Side-chain changes in a minibinder against a response regulator

The target is a response regulator from Alphaproteobacteria.

Target sequence: MTDVLSGRRILVVEDESLVAMLLETVLGDMGCDVVGPVSNIGDGLSAVAGEAALDAALLDVNVAGQEVFPIAEALQARGVPFVFSTGYGESGLPEHWRGHPTVQKPFTDTAIRDALMVAMDIRTA

Starting binder: SNHGVRLFDVAESPRDFLEMARRLIRKFRRLFERGEMSPERLLRMLRDLREDTRILKEKMGGYLEEEIDEVIRMVEELMEEIRGAL

Here is the predicted structure of the unmutated complex.
């Protein structure tokens, strides 16, 4: 089955190794090309600045003890859509990020796909 | 030494955990066979997966024991293959 996200380049920012590998596997099974995964803010900022083509990003809100929002700001400035991944839903987000597409842990393949589709403004019939 | 990795924190159910674990084992085998990740890192991640799976086994009190034991066996087999290649 051809996934609607097939061929899309998705940056993953996640510092937990098994979770990062799971996300790479899930997105890979959808036909996505995963950029990274990167495990810290500095590497994430470098990826946003250096990648010629990014279709979207999936951002864990806390990365190596730091908040992911500098990466979110860089993506927004570049016009790249993104999704937050959180353990606590939107209540852990600063006010200006509330309402932004978010996947709450625990997550499923379907929840990840749907959130990315929302962020990328992709419609199904 | 990545003690912060807990796969069961992102799984919806014990069966979902086992499905995720099997997907990860297949991914680790591909990475090993292609030489795309160092054996030392693979062994660390497999040890973490084994520990999470053993914690699940303890919590289940016999429920899903055969499926859980199969996942543990798969992890241990891959670890042995990786160690044997060093």
């Amino acid at each position: 089955m051809t996934d609607v996200l097939s061929g899309r380049r998705i940056l993953v920012v996640e510092d937990e190794s098994l979770v990062a590998m799971l996300l790479e596997t899930v997105l890979g099974d959808m036909g996505c090309d995963v950029v990274g995964p990167v495990s810290n803010i500095g590497d994430g900022l470098s990826a946003v600045a250096g990648e010629a083509a990014l279709d979207a990003a999936l951002l864990d809100v806390n990365v190596a003890g730091q908040e992911v929002f500098p990466i979110a700001e860089a993506l927004q400035a570049r016009g790249v859509p993104f999704v937050f991944s959180t353990g606590y839903g939107e209540s852990g987000l600063p006010e200006h990020w509330r309402g932004h597409p978010t996947v709450q842990k625990p997550f499923t393949d379907t929840a990840i796909r749907d959130a990315l589709m929302v962020a990328m403004d992709i419609r199904t019939a | 030494s990545n003690h912060g990795v807990r796969l069961f924190d992102v799984a919806e159910s014990p069966r979902d955990f086992l499905e995720m674990a099997r997907r990860l084992i297949r991914k680790f085998r591909r990475l090993f066979e292609r030489g795309e990740m160092s054996p030392e890192r693979l062994l660390r991640m497999l040890r973490d997966l084994r520990e999470d799976t053993r914690i699940l086994k303890e919590k289940m009190g016999g429920y899903l024991e055969e499926e859980i034991d199969e996942v543990i066996r798969m992890v241990e087999e891959l670890m042995e293959e990786i160690r044997g290649a060093l």

All structures and effects described here come from computation, and none has been measured in the lab.

The first mutant is K27E, and its predicted effect is negative. Lys27, in the binder's first helix, rests against the target's Met21, whereas glutamate only grazes Met21 and Thr25. The binder's Arg23 also loses contact with target Val26. A shorter, acidic side chain may be a poor match for a target helix that already carries negative charge.

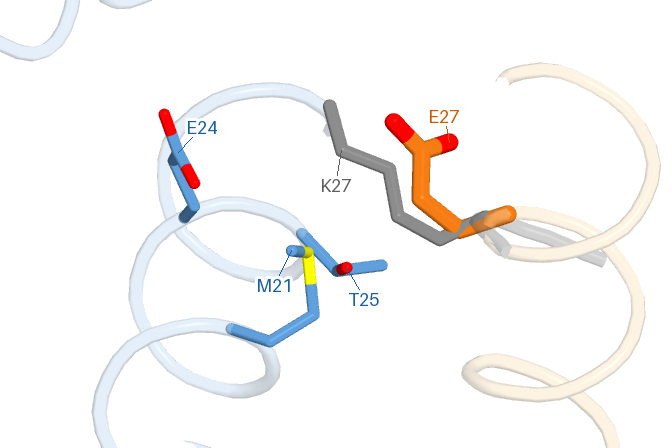
K27E beside target Met21, Glu24 and Thr25, with the old side chain in gray, the new one in orange and target residues in blue. Throughout, dashed lines are the polar contacts of just the one model drawn; the discussion ignores those that don't recur across predictions.

R23Q is strongly disfavored by the calculation. Arg23 reaches from the first helix to form salt bridges with the target's Asp29 and Asp109. With glutamine there, the model cannot place the binder reliably, which suggests that this charge pairing anchors the complex.

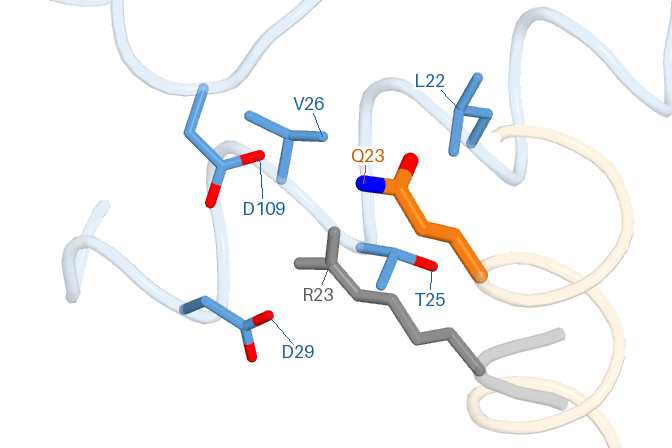
R23Q with target Leu22, Thr25, Val26, Asp29 and Asp109.

With V5E, the design is more likely to bind, by the model. Val5, in the binder's N-terminal loop, lies against target Glu16, Ser17 and Leu18, while the glutamate finds no consistent partner. The contacts do not explain the gain. This mutant becomes the working design.

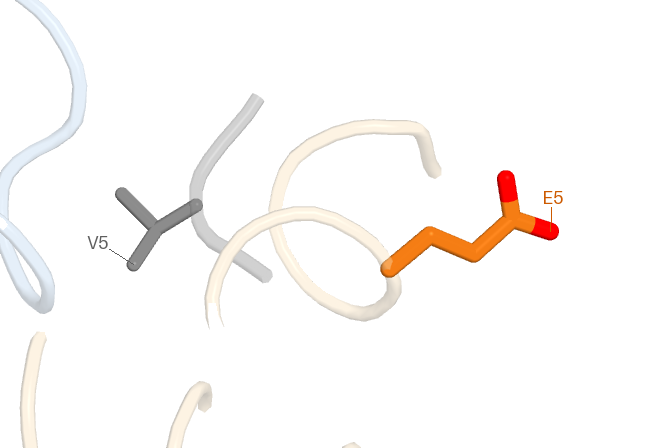
V5E, with the old binder overlaid on the new pose and no target residue near enough to draw.

K27M has a large negative predicted effect. Methionine keeps the lysine's contact with target Met21 and adds Glu24 and Thr25, while the binder's Met37 takes over from its Leu31 against Met21. More contact is evidently not enough. Since glutamate also fares worse here, the lysine's positive charge may be what matters.

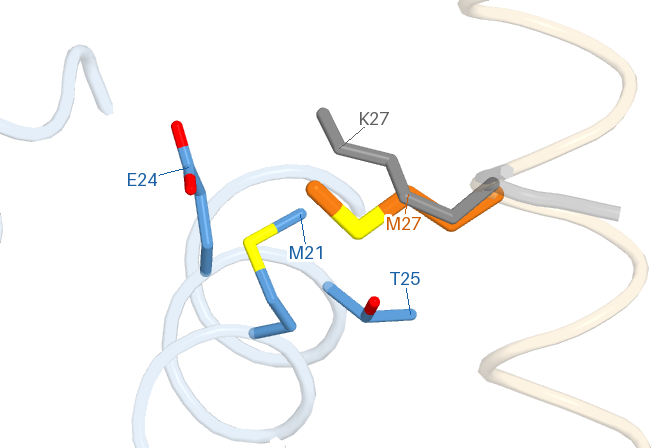
K27M next to target Met21, Glu24 and Thr25.

The calculation strongly disfavors F28Y. Phe28, in the first helix, sits against the target's Leu18 and Met21, and tyrosine retains only Met21. A backbone hydrogen bond between binder Val10 and target Phe107 disappears too. The added hydroxyl is probably hard to accommodate on this nonpolar patch.

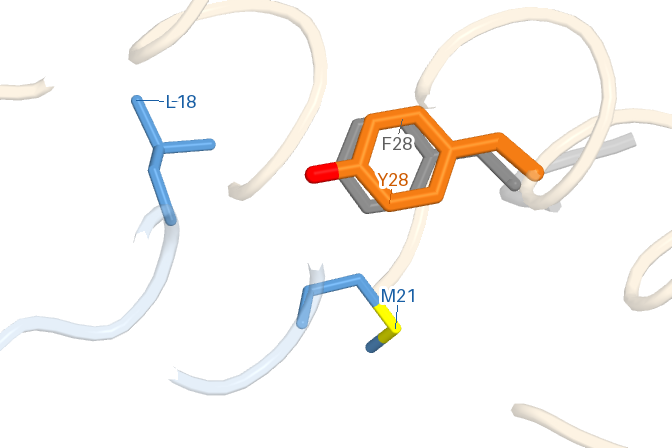
F28Y with target Leu18 and Met21.

The predicted effect of H3N is essentially neutral. His3, in the N-terminal loop, only brushes target Glu16, and asparagine makes no lasting contact, so little seems to be at stake. The working design keeps histidine.

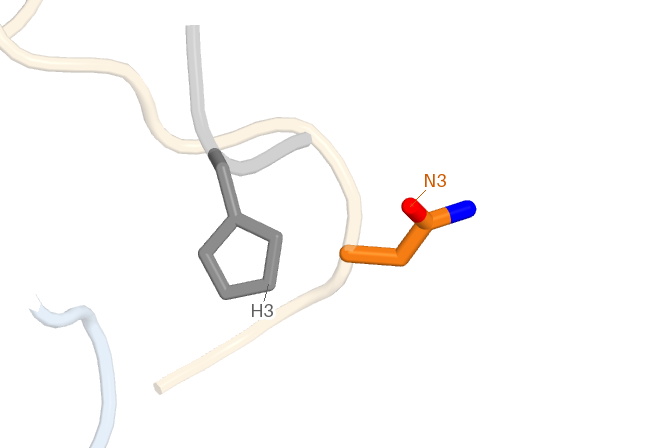
H3N, with the old binder superimposed on the new pose and no target residue within drawing range.

L24Y makes binding much less likely, by the model. Leu24 in the first helix nestles against target Met21 and Leu22, and the tyrosine mutant has no dependable bound arrangement. The space between the helices may be too tight for a large ring with a polar tip.

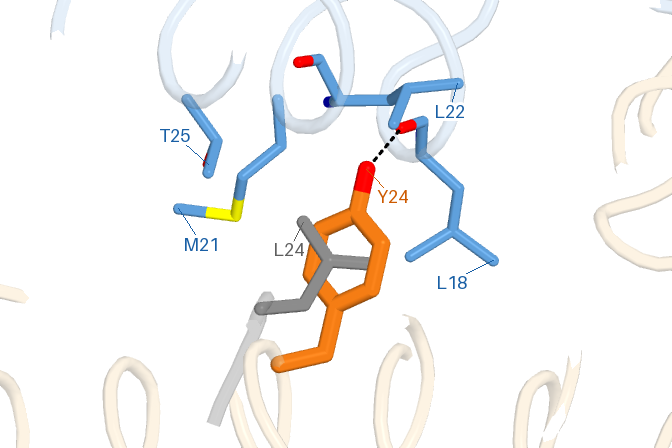
L24Y among target Leu18, Met21, Leu22 and Thr25.

M20W is favored by the calculation. Met20, in the first helix, touches target Leu22. Tryptophan keeps that contact, extends to Phe107 and hydrogen bonds to Asp109. Its broad ring and NH group plausibly suit a spot where nonpolar surface borders an acid.

Elsewhere, binder Leu7 meets target Val19, and binder Glu5 settles against target Lys105, though close to the like-charged Glu14. The binder's Leu24 slips off target Leu22. The working design is now V5E+M20W.

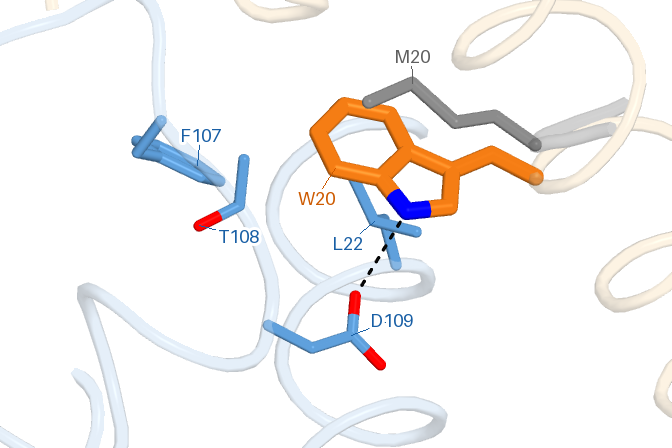
M20W with target Leu22, Phe107, Thr108 and Asp109.

For D16N, the predicted effect is positive. This first-helix position lies at the rim of the interface, where aspartate skims target Thr108 and asparagine skims Phe107. Binder Leu24 regains target Leu22, while binder Glu12 gives up its packing against target Pro106 and Phe107. Removing a negative charge near an acidic surface may help, although the contacts offer no clear cause. The working design becomes V5E+D16N+M20W.

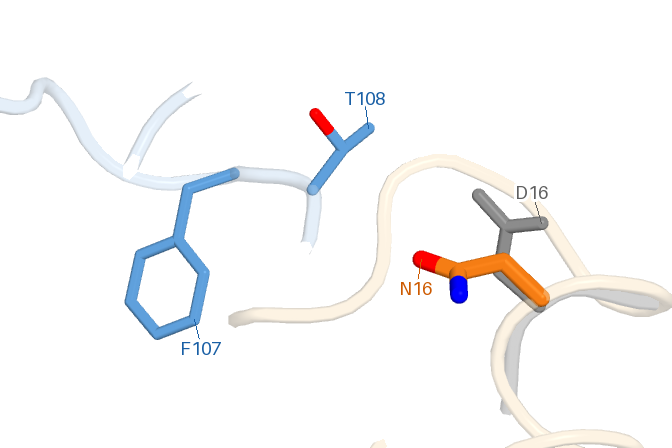
D16N near target Phe107 and Thr108.

The E5L mutant is less likely to bind, by the model. In the working design, the loop's Glu5 lies along target Lys105 and forms a salt bridge with it, despite the target's nearby Glu14 and Asp60. Leucine makes only glancing contact with Glu16 and Lys105. The lost salt bridge probably outweighs a new contact between binder Leu24 and target Leu18.

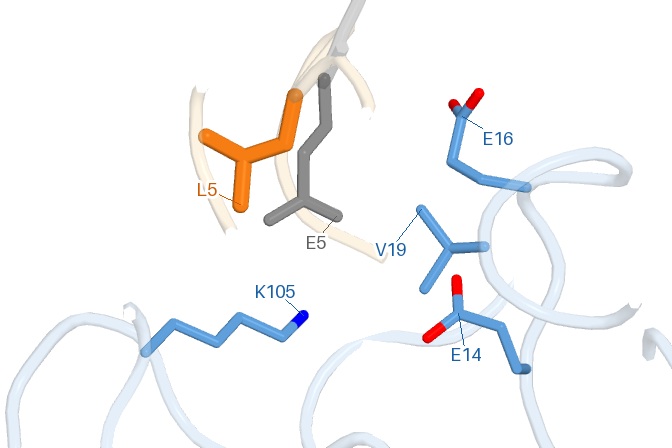
E5L with target Glu14, Glu16, Val19 and Lys105.

E5M, at the same position, is also disfavored by the calculation. Methionine does lie against target Lys105 but cannot pair with its charge, and binder Ser1 loses a hydrogen bond to target Asp15. Together with the valine and leucine results, this suggests that charge serves better here than nonpolar contact.

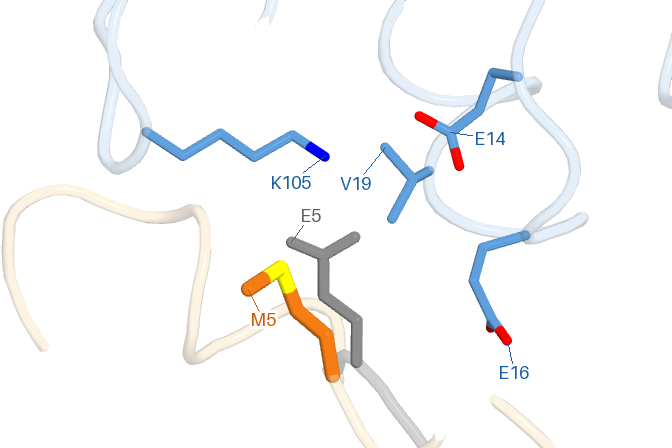
E5M with target Glu14, Glu16, Val19 and Lys105.

D9T has a negative predicted effect. At this loop position, aspartate and threonine both just reach target Pro106, so the contacts leave the result unexplained.

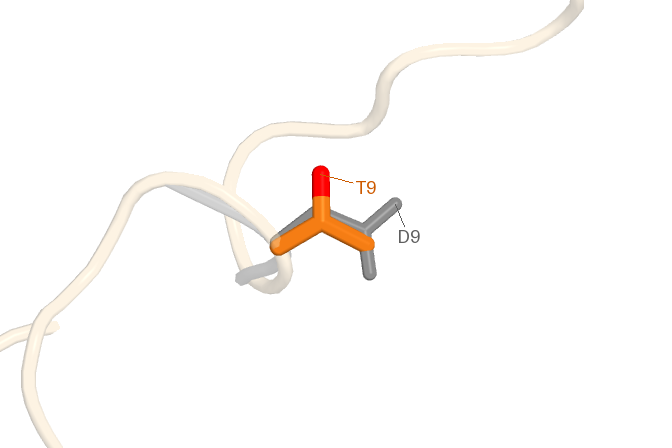
D9T, with no target residue close enough to show.

S1Y lowers the likelihood of binding, by the model. Ser1, at the tip of the binder's loop, hydrogen bonds to target Glu14 and Asp15, with further bonds involving backbone atoms to Asp15, Asp60 and Asn62. Tyrosine holds none of these. A small polar residue can probably tuck into this acidic site where a bulky ring cannot.

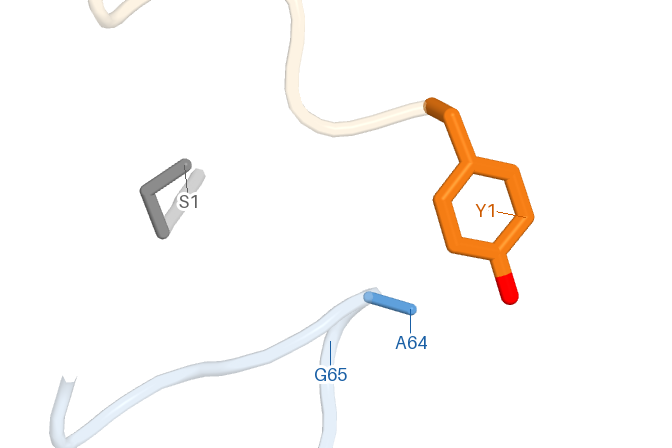
S1Y with target Ala64 and Gly65, the old binder overlaid on the new pose.

L24Y, now made in the updated working design, again has a large negative predicted effect. Leucine's fit against target Met21 and Leu22 gives way to a complex the model cannot settle on. The changes carried forward do not appear to have made room for tyrosine.

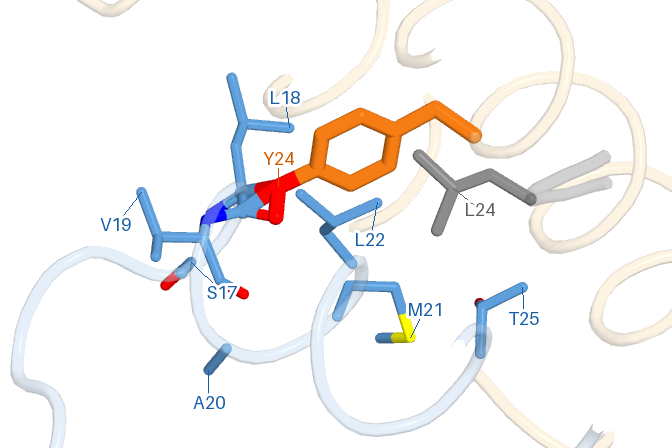
L24Y with target Ser17, Leu18, Val19, Ala20, Met21, Leu22 and Thr25.

F28Y in this background is disfavored by the calculation, though less severely than before. Tyrosine again keeps target Met21 and loses Leu18. Binder Lys27 picks up target Glu24 and Thr25, while binder Leu24 loses target Leu22. The repeated loss of Leu18 suggests that the unsubstituted ring fits better.

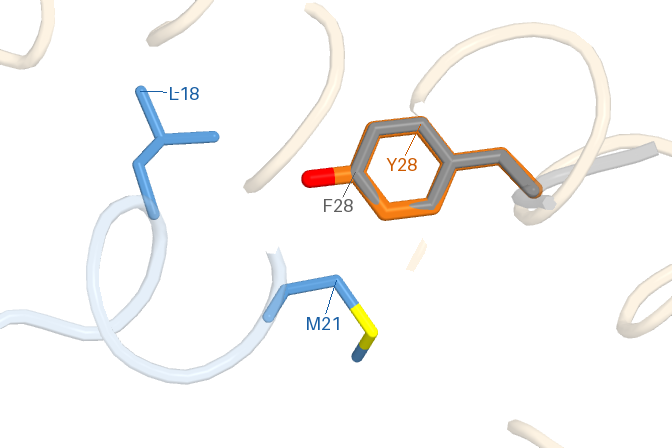
F28Y beside target Leu18 and Met21.

A11W leaves the design far less likely to bind, by the model. The loop's Ala11 lightly touches target Pro106 and Phe107, and tryptophan finds no stable contact. Binder Val10 gains target Pro106 but loses its backbone hydrogen bond to Phe107, and binder Glu5 moves away from target Lys105 and Glu14. The large ring seems to push the loop out of position.

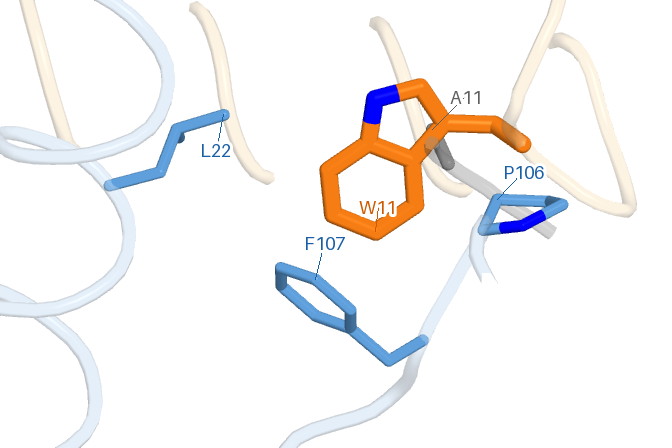
A11W with target Leu22, Pro106 and Phe107.

The best design of the series is V5E+D16N+M20W. The calculation strongly favors it over the starting binder, and its interface is predicted with confidence.

Final binder: SNHGERLFDVAESPRNFLEWARRLIRKFRRLFERGEMSPERLLRMLRDLREDTRILKEKMGGYLEEEIDEVIRMVEELMEEIRGAL

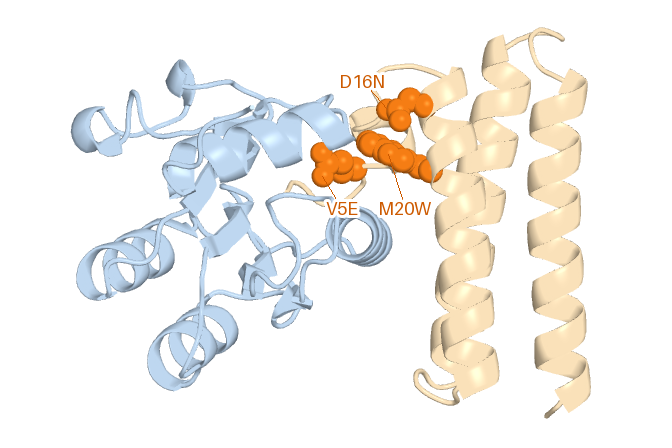
The whole final complex, with the target in pale blue, the binder in pale orange and the side chains that differ from the start as orange spheres.

Against this target, the predictions favor a binder that covers a nonpolar patch and pairs with the charges around it. The target's Leu18, Met21 and Leu22 form that patch, covered by the binder's Leu7, Leu24, Phe28, Leu31, Met45 and Leu49. Tryptophan at binder position 20 extends the cover to target Phe107 and adds a hydrogen bond to Asp109. Along the same binder helix, the model prefers arginine at 23 for target Asp29 and Asp109, lysine at 27, and neutral asparagine over aspartate at 16.

In the binder's loop, the predictions favor serine at position 1 for the target's acidic cluster, glutamate at 5 for target Lys105, aspartate at 9, and a Val10 backbone placed to bond with target Phe107. They argue against tyrosine at 24 or 28, bulky rings at 1 or 11, nonpolar side chains at 5, and giving up the positive charge at 23 or 27.